The target was a pentapeptide repeat-containing protein from Bacteroidota: MDFTFEHCALQLSSFRTLNLKKTRFLNCKLNEVDFTKTDLTASVFEKCDLEGATFEHTILEKVDFTTAFNFNIDPEINRLKNAAFTLKELPKLLRKYQLQIKD

The starting nanobody (VHH), numbered sequentially along its chain, was: EVQLVESGGGLVQPGGSLRLSCAASGGTFSTGGMGWFRQAPGKEREFVAAIDLSDGGTAYADSVKGRFTISADNSKNTAYLQMNSLKPEDTAVYYCAKSNDRGGNDWGQGTLVTVSS

Co-folded model of the target and the binder:
């Protein structure tokens, strides 16, 4: 379903296993949302709060995360080919490894 | 552009039931998403439920899971929201929405649901 969610309170909602290709989330509160096994190919998270959102075995190919915040996505269990991130947020994809990052 | 007309709103006592309908005309009904949102006075718009018209997949807000059921009849171009075990916090204007191919949704005008003793 290629829905557009604008300025929506979506906290704790579950989208498990759904086809959400090309779905647009615009200025939404997505706290603790469950995207387990969801197909989000080419979806957008514009200015969305993703704190506590679950991405497990999720298809995130071509997803634009460049204005999303507070996400925690494990690249070993999610499909991220051509997903967009800012350079500033890239180290957050490696949180599970508890790396020491030095200049 | 799809025109959407909601019906079935009204006044109901706590614990009661209502069934909302959303009839669509114009455009394509058999694909994309269709669903319900609600807005109480002074609050932001809240997602309630959605259905994928192509495969019947459904999503619900946590606050309505187990009490509300979304369905669609593609032959009638109509979506339904069965609302059971209604609570005062369900009081809101309920809006039907359908995804469009312009990167947004078409919206109905809303139907008022009031849950009060």
């Amino acid at each position: 379903m290629d829905f557009t969610f604008e300025h929506c309170a979506l906290q704790l909602s579950s989208f498990r296993t759904l086809n959400l290709k090309k779905t647009r989330f615009l200025n939404c509160k997505l706290n603790e949302v469950d995207f387990t096994k969801t197909d989000l190919t080419a979806s957008v998270f514009e200015k969305c709060d993703l704190e506590g959102a679950t991405f497990e075995h999720t298809i995130l190919e071509k997803v634009d995360f460049t204005t999303a915040f507070n996400f925690n996505i494990d690249p070993e269990i999610n499909r991220l080919k051509n997903a967009a991130f800012t350079l500033k947020e890239l180290p957050k994809l490696l949180r599970k490894y508890q790396l020491q990052i030095k200049d | 552009e799809v025109q959407l007309v909601e019906s079935g709103g009204g006044l109901v006592q706590p614990g009661g039931s209502l069934r909302l309908s959303c009839a669509a005309s114009g455009g394509t009904f058999s694909t994309g998403g269709m669903g319900w949102f609600r807005q109480a006075p002074g609050k932001e718009r809240e997602f309630v439920a959605a259905i994928d018209l192509s495969d019947g997949g459904t999503a619900y807000a946590d606050s309505v899971k187990g009490r509300f059921t979304i369905s669609a009849d593609n032959s009638k171009n109509t979506a339904y929201l069965q609302m059971n075990s209604l609570k005062p916090e369900d009081t809101a204007v309920y809006y039907c929405a359908k995804s469009n191919d312009r990167g947004g949704n078409d919206w109905g005008q809303g139907t008022l649901v009031t849950v009060s003793s």

All structures and outcomes described here were predicted by a structural model and remain unverified by measurement.

Under p.Ala97Ile, the interface with the target was predicted to become far weaker. Ala97, at the base of CDR3, had rested against target Phe3, and with isoleucine the nanobody could not be placed reliably. A branched side chain probably needed more room than the aromatic ring left. The starting design remained the reference.

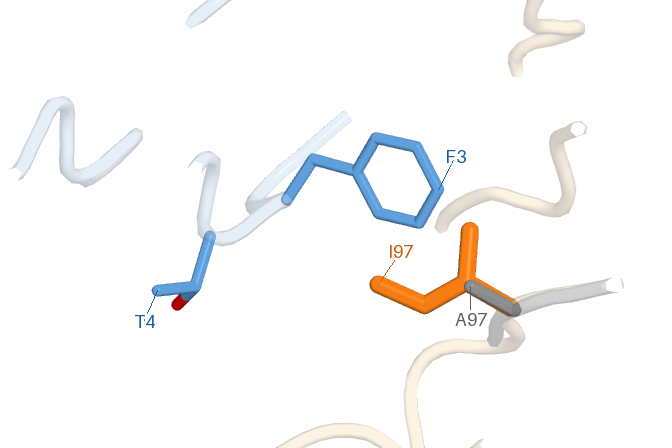
Close-up of p.Ala97Ile laid onto the reference pose, with the old side chain gray, the new one orange, and target Phe3 and Thr4 blue. These views use one predicted model apiece and draw its polar contacts as dashes; the text goes by what most predictions agree on, which may be fewer bonds.

When p.Ile51Leu was introduced, the computed verdict for binding was a large improvement. This CDR2 residue only grazed target Met1 as either isomer. Elsewhere, binder Phe47 gained packing against target Ser13, while binder Ala50 lost its packing against target Phe3. The local contacts did not explain the gain, which may have come from a shift in how the nanobody sat. This variant became the reference.

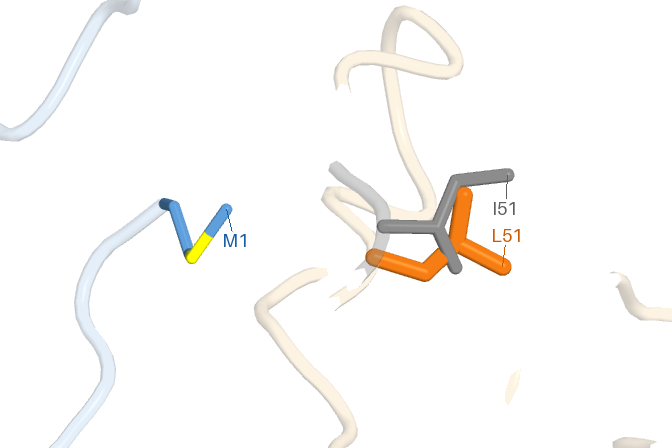
The p.Ile51Leu substitution beside target Met1.

The combination p.Gly33Pro/p.Leu51Gln/p.Thr58Phe greatly weakened predicted binding and left no dependable model of the complex. Gly33 in CDR1 had lightly touched target Met1, Asp2 and Phe3, while Leu51 and Thr58 in CDR2 had brushed target Met1 and Leu18, respectively. Proline could have strained the backbone, or glutamine disturbed hydrophobic packing, but the effects were inseparable. None was kept.

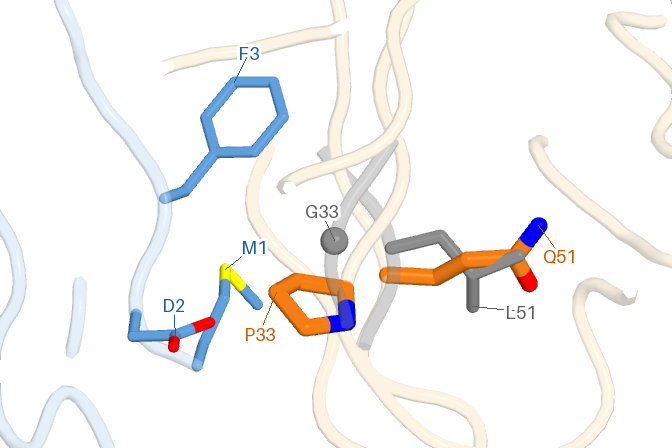
The p.Gly33Pro/p.Leu51Gln substitutions with target Met1, Asp2 and Phe3.

Introduced into the reference, p.Gly103Ser was a large setback for modelled binding and was dropped. The backbone of Gly103 in CDR3 had hydrogen-bonded to target Thr4 and Arg24, whereas the serine variant had no trustworthy placement. Serine can make the same backbone bonds, so the contacts offered no clear cause; this particular side chain may have favored another loop shape.

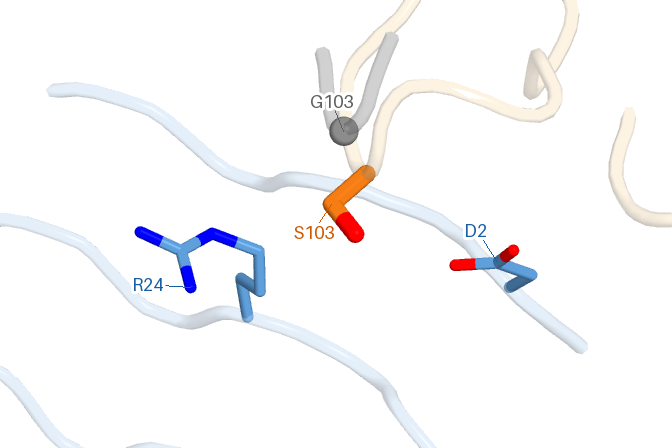
The p.Gly103Ser substitution near target Asp2 and Arg24.

Under p.Gly33Lys/p.Ser99Val/p.Gly103His, the computed interface became far weaker, and its geometry was uncertain. Lysine added a long, charged chain where binder Gly33 had skimmed target Met1 through Phe3. In CDR3, valine replaced a serine lying against target Phe3, and histidine replaced the glycine bonded to target Thr4 and Arg24. Crowding was plausible, though no single substitution could be blamed. The reference stood.

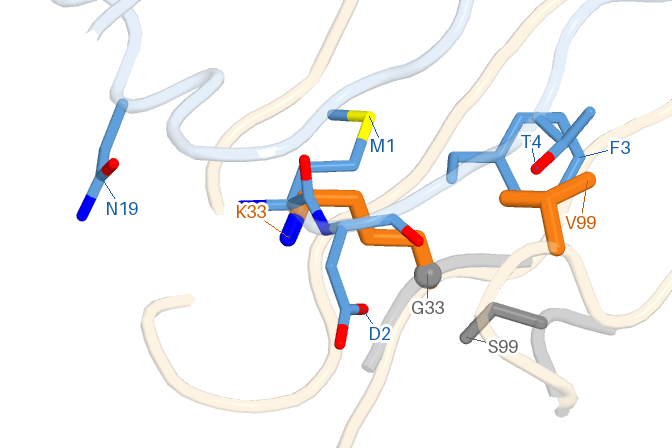
The p.Gly33Lys/p.Ser99Val substitutions laid onto the reference pose, with target Met1, Asp2, Phe3, Thr4 and Asn19.

When p.Leu51Glu/p.Gly57Arg was introduced, the prediction for binding was severe impairment. Both CDR2 residues had been peripheral, Leu51 near target Met1 and Gly57 near target Met1 and Leu18. No credible complex emerged to show new contacts. Position 51 commonly faces a nanobody's core, so a charge there may have unsettled the loop, although arginine could also have contributed. Both were discarded.

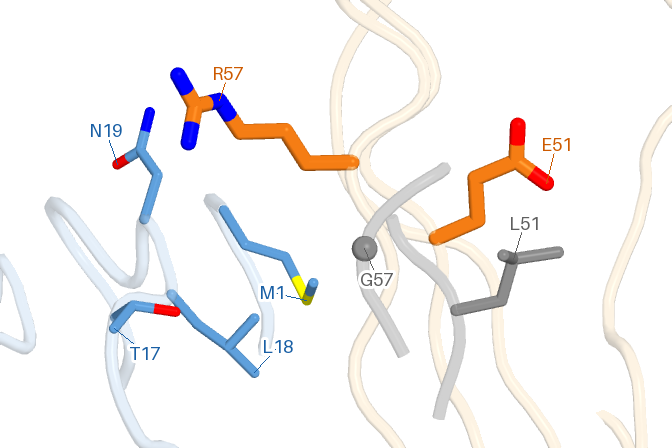
The p.Leu51Glu/p.Gly57Arg substitutions with target Met1, Thr17, Leu18 and Asn19.

The CDR3 pair p.Gly104Thr/p.Asn105Val sharply weakened predicted binding, leaving the nanobody's position unresolved. Gly104 had only approached target Thr4, but Asn105 had packed against target Phe3 and Thr4 and hydrogen-bonded to the latter's backbone. Valine's side chain cannot make that bond, which offered a likely but unisolated explanation. The reference was unchanged.

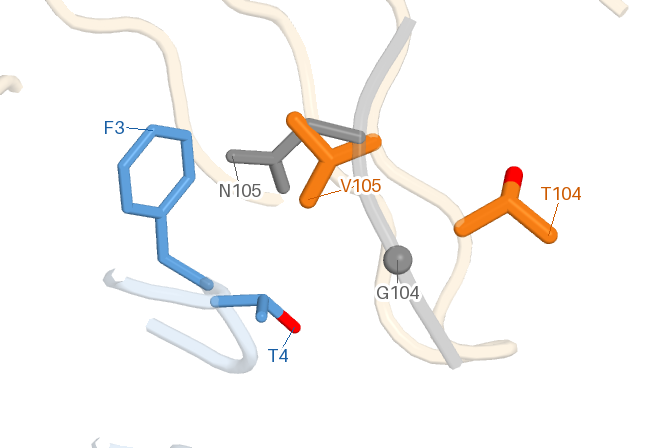
The p.Gly104Thr/p.Asn105Val substitutions laid onto the reference pose, with target Phe3 and Thr4.

Introduced together, p.Thr58Pro/p.Asn105Thr were a major setback for computed binding, with no reliable arrangement of the chains. Although polar, threonine is shorter than asparagine and may not have reached the backbone of target Thr4. Proline at binder position 58, near target Leu18, also removed a backbone hydrogen-bond donor and could have distorted CDR2. Neither was retained.

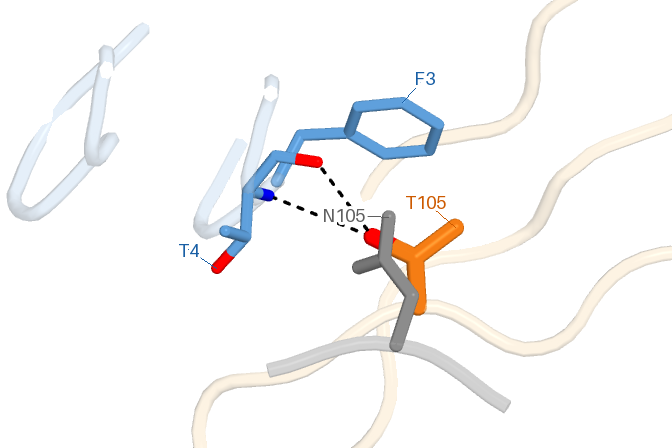
The p.Asn105Thr substitution beside target Phe3 and Thr4.

Under p.Ala50Met/p.Asp55Asn, the interface was predicted to become far stronger. In CDR2, Ala50 had rested on target Met1, whereas Met50 reached a hydrophobic patch formed by target Phe3, Phe5, Phe15 and Leu20. Binder residue 55 stayed in marginal contact with target Asn19, and binder Asp52 lost its hydrogen bond to the backbone of target Met1. Covering the patch with a flexible, nonpolar chain seemed the likelier benefit, though removing the charge at position 55 may have helped. This variant became the reference.

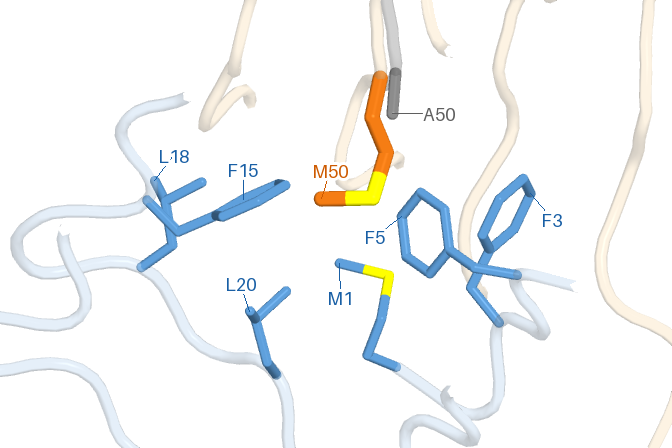
The p.Ala50Met substitution among target Met1, Phe3, Phe5, Phe15, Leu18 and Leu20.

When p.Met50Leu/p.Thr58Ile/p.Gly103Arg was introduced, the modelled verdict for binding was improvement. Binder Leu50 kept only the packing against target Phe3, and Ile58 grazed target Leu18 as threonine had. Binder Arg103 retained the backbone hydrogen bond to target Arg24, lost the one to target Thr4, and brought a positive charge close to that arginine's own. These contacts did not account for the gain, but the result showed that glycine was not essential at position 103. All three substitutions entered the reference.

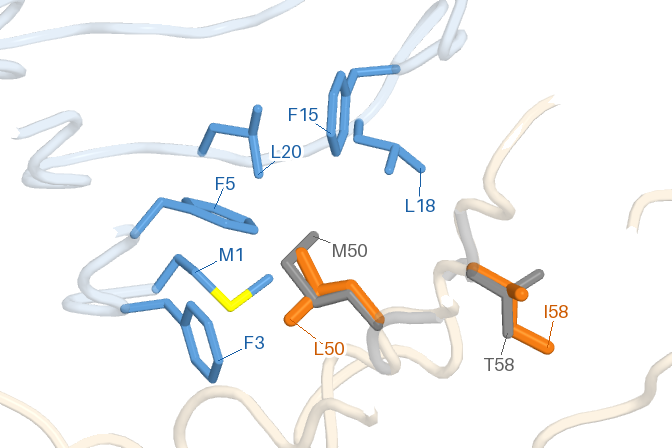
The p.Met50Leu/p.Thr58Ile substitutions with target Met1, Phe3, Phe5, Phe15, Leu18 and Leu20.

The pair p.Asn55Ala/p.Gly104Tyr left predicted binding about the same. Binder residue 55 gave up its faint contact with target Asn19, while Tyr104 settled against target Thr4, where glycine had merely brushed target Thr4 and Arg24. There was apparently room for an aromatic ring here, but the pair brought no net benefit and was not carried forward.

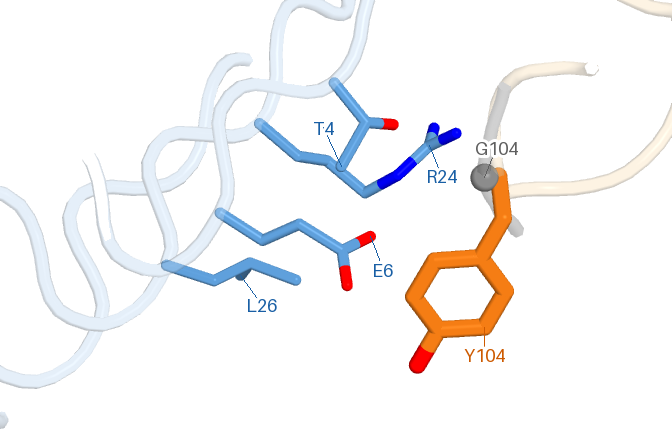
The p.Gly104Tyr substitution with target Thr4, Glu6, Arg24 and Leu26.

Introduced into the reference, p.Leu50Tyr/p.Gly57His/p.Gly104Ile was a large setback for expected binding and was set aside. Binder Leu50 had lain against target Phe3, with Gly57 glancing off target Leu18 and Gly104 off target Thr4 and Arg24. The new complex was too uncertain to interpret. Tyrosine's rigid ring and hydroxyl may have fitted the hydrophobic patch poorly, although replacing either glycine could also have mattered.

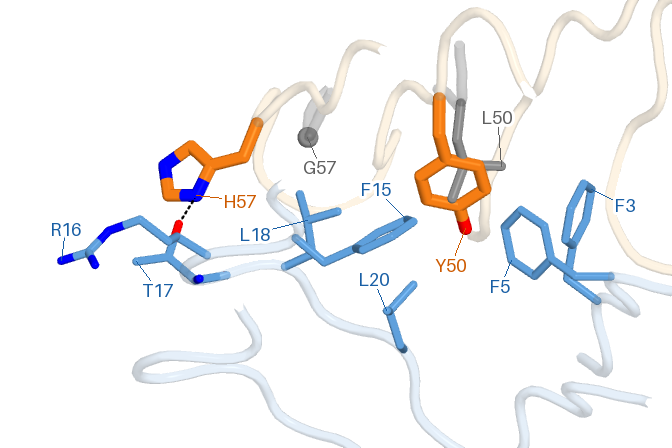
The p.Leu50Tyr/p.Gly57His substitutions with target Phe3, Phe5, Phe15, Arg16, Thr17, Leu18 and Leu20.

Under p.Asp52Glu, the computed interface became neither appreciably stronger nor weaker. Either acidic residue in CDR2 packed against target Met1, and binder Leu50 picked up a contact with target Phe5. The end of the target chain seemed to accommodate an extra methylene with the charge preserved. Asp52 stayed in the reference.

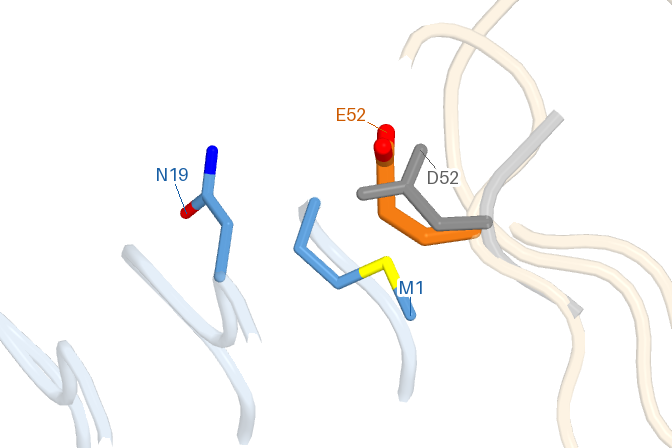
The p.Asp52Glu substitution near target Met1 and Asn19.

When p.Leu50Ala/p.Ile58Arg/p.Asn105Leu was introduced, the predicted verdict for binding was severe impairment, without a convincing bound structure. Alanine shortened the side chain facing target Phe3, arginine placed a charge near target Leu18, and leucine lacked the amide that had bonded to the backbone of target Thr4. Any of these might have contributed, and none was kept.

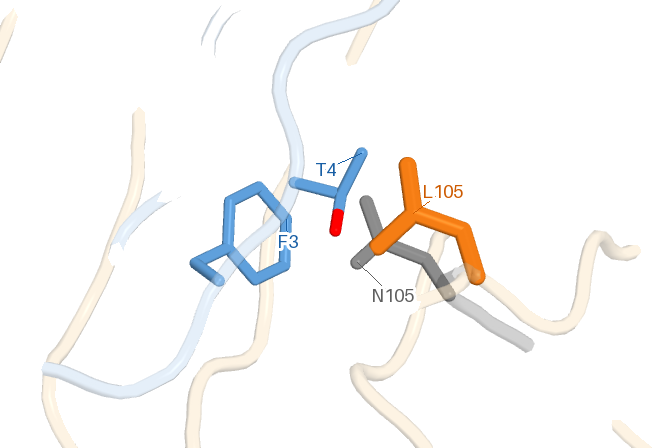
The p.Asn105Leu substitution beside target Phe3 and Thr4.

The combination p.Gly35Phe/p.Leu50Trp/p.Ile58Leu greatly weakened modelled binding, and the nanobody's placement became doubtful. Gly35 in CDR1 had just reached target Phe3, the same ring that binder Leu50 leaned on. Two large aromatics probably overfilled that space, while the exchange near target Leu18 was chemically milder, though not tested alone. The reference stood.

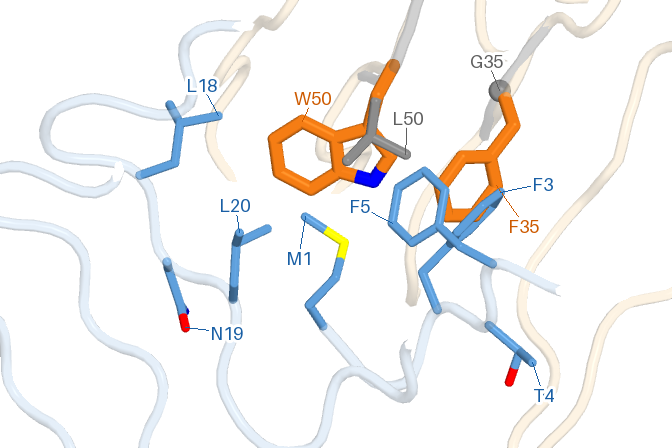
The p.Gly35Phe/p.Leu50Trp substitutions laid onto the reference pose, with target Met1, Phe3, Thr4, Phe5, Leu18, Asn19 and Leu20.

Introduced together, p.Leu50Ser/p.Ile58Val were a large setback for predicted binding. Binder Ser50 lost the packing against target Phe3 and only skimmed target Met1, Phe5 and Phe15, whereas Val58 kept the slight contact with target Leu18. This suggested that a small, polar residue suited the aromatic patch poorly, without excluding a cost from valine. Neither was adopted.

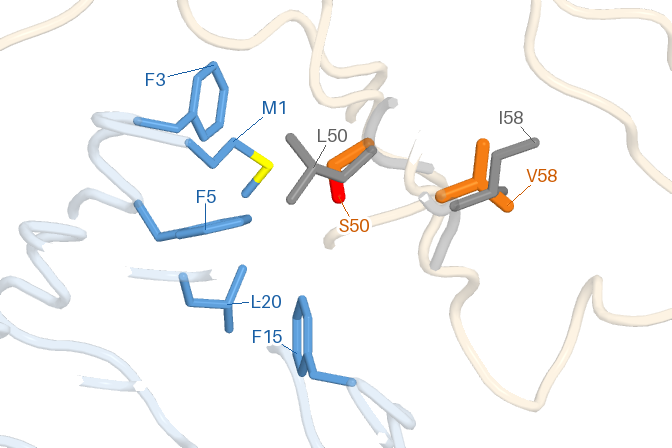
The p.Leu50Ser/p.Ile58Val substitutions with target Met1, Phe3, Phe5, Phe15 and Leu20.

The best design carried p.Ala50Leu/p.Ile51Leu/p.Asp55Asn/p.Thr58Ile/p.Gly103Arg, had a confidently modelled interface, and was predicted to bind far better than the start: EVQLVESGGGLVQPGGSLRLSCAASGGTFSTGGMGWFRQAPGKEREFVALLDLSNGGIAYADSVKGRFTISADNSKNTAYLQMNSLKPEDTAVYYCAKSNDRRGNDWGQGTLVTVSS

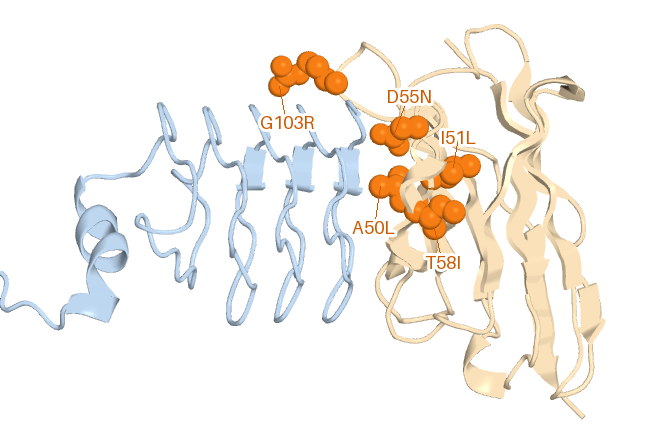
The whole final complex, with the target pale blue, the binder pale orange, and side chains that differ from the start as orange spheres.

Overall, the predictions favored a binder that covered the target's hydrophobic surface around Phe3, Phe5 and Phe15. The unvaried framework supplied much of this: binder Phe37 met target Phe3, Phe5 and Cys8, and binder Phe47 met target Phe5, Leu10, Ser13 and Phe15. Binder Glu44 formed a salt bridge with target Lys29, and the backbones of binder Arg45 and Phe47 bonded to that of target Ala9. Binder Asp52, Ala59 and Asp62 added packing against target Met1, Phe15 and Leu12, respectively.

Among the varied binder positions, the predictions favored a medium-sized hydrophobic residue such as leucine or methionine at 50, leucine at 51, a small alanine at 97, and asparagine at 105 to bond with the backbone of target Thr4. Positions 52, 55 and 104 allowed some variation. Position 103 followed no simple size rule, since arginine was accepted alongside other substitutions while serine alone was not. The predictions argued against added bulk at 97 and, less certainly because these substitutions came in groups, against bulk at 33 or 35, serine or large aromatics at 50, polar or charged residues at 51, and loss of the amide at 105.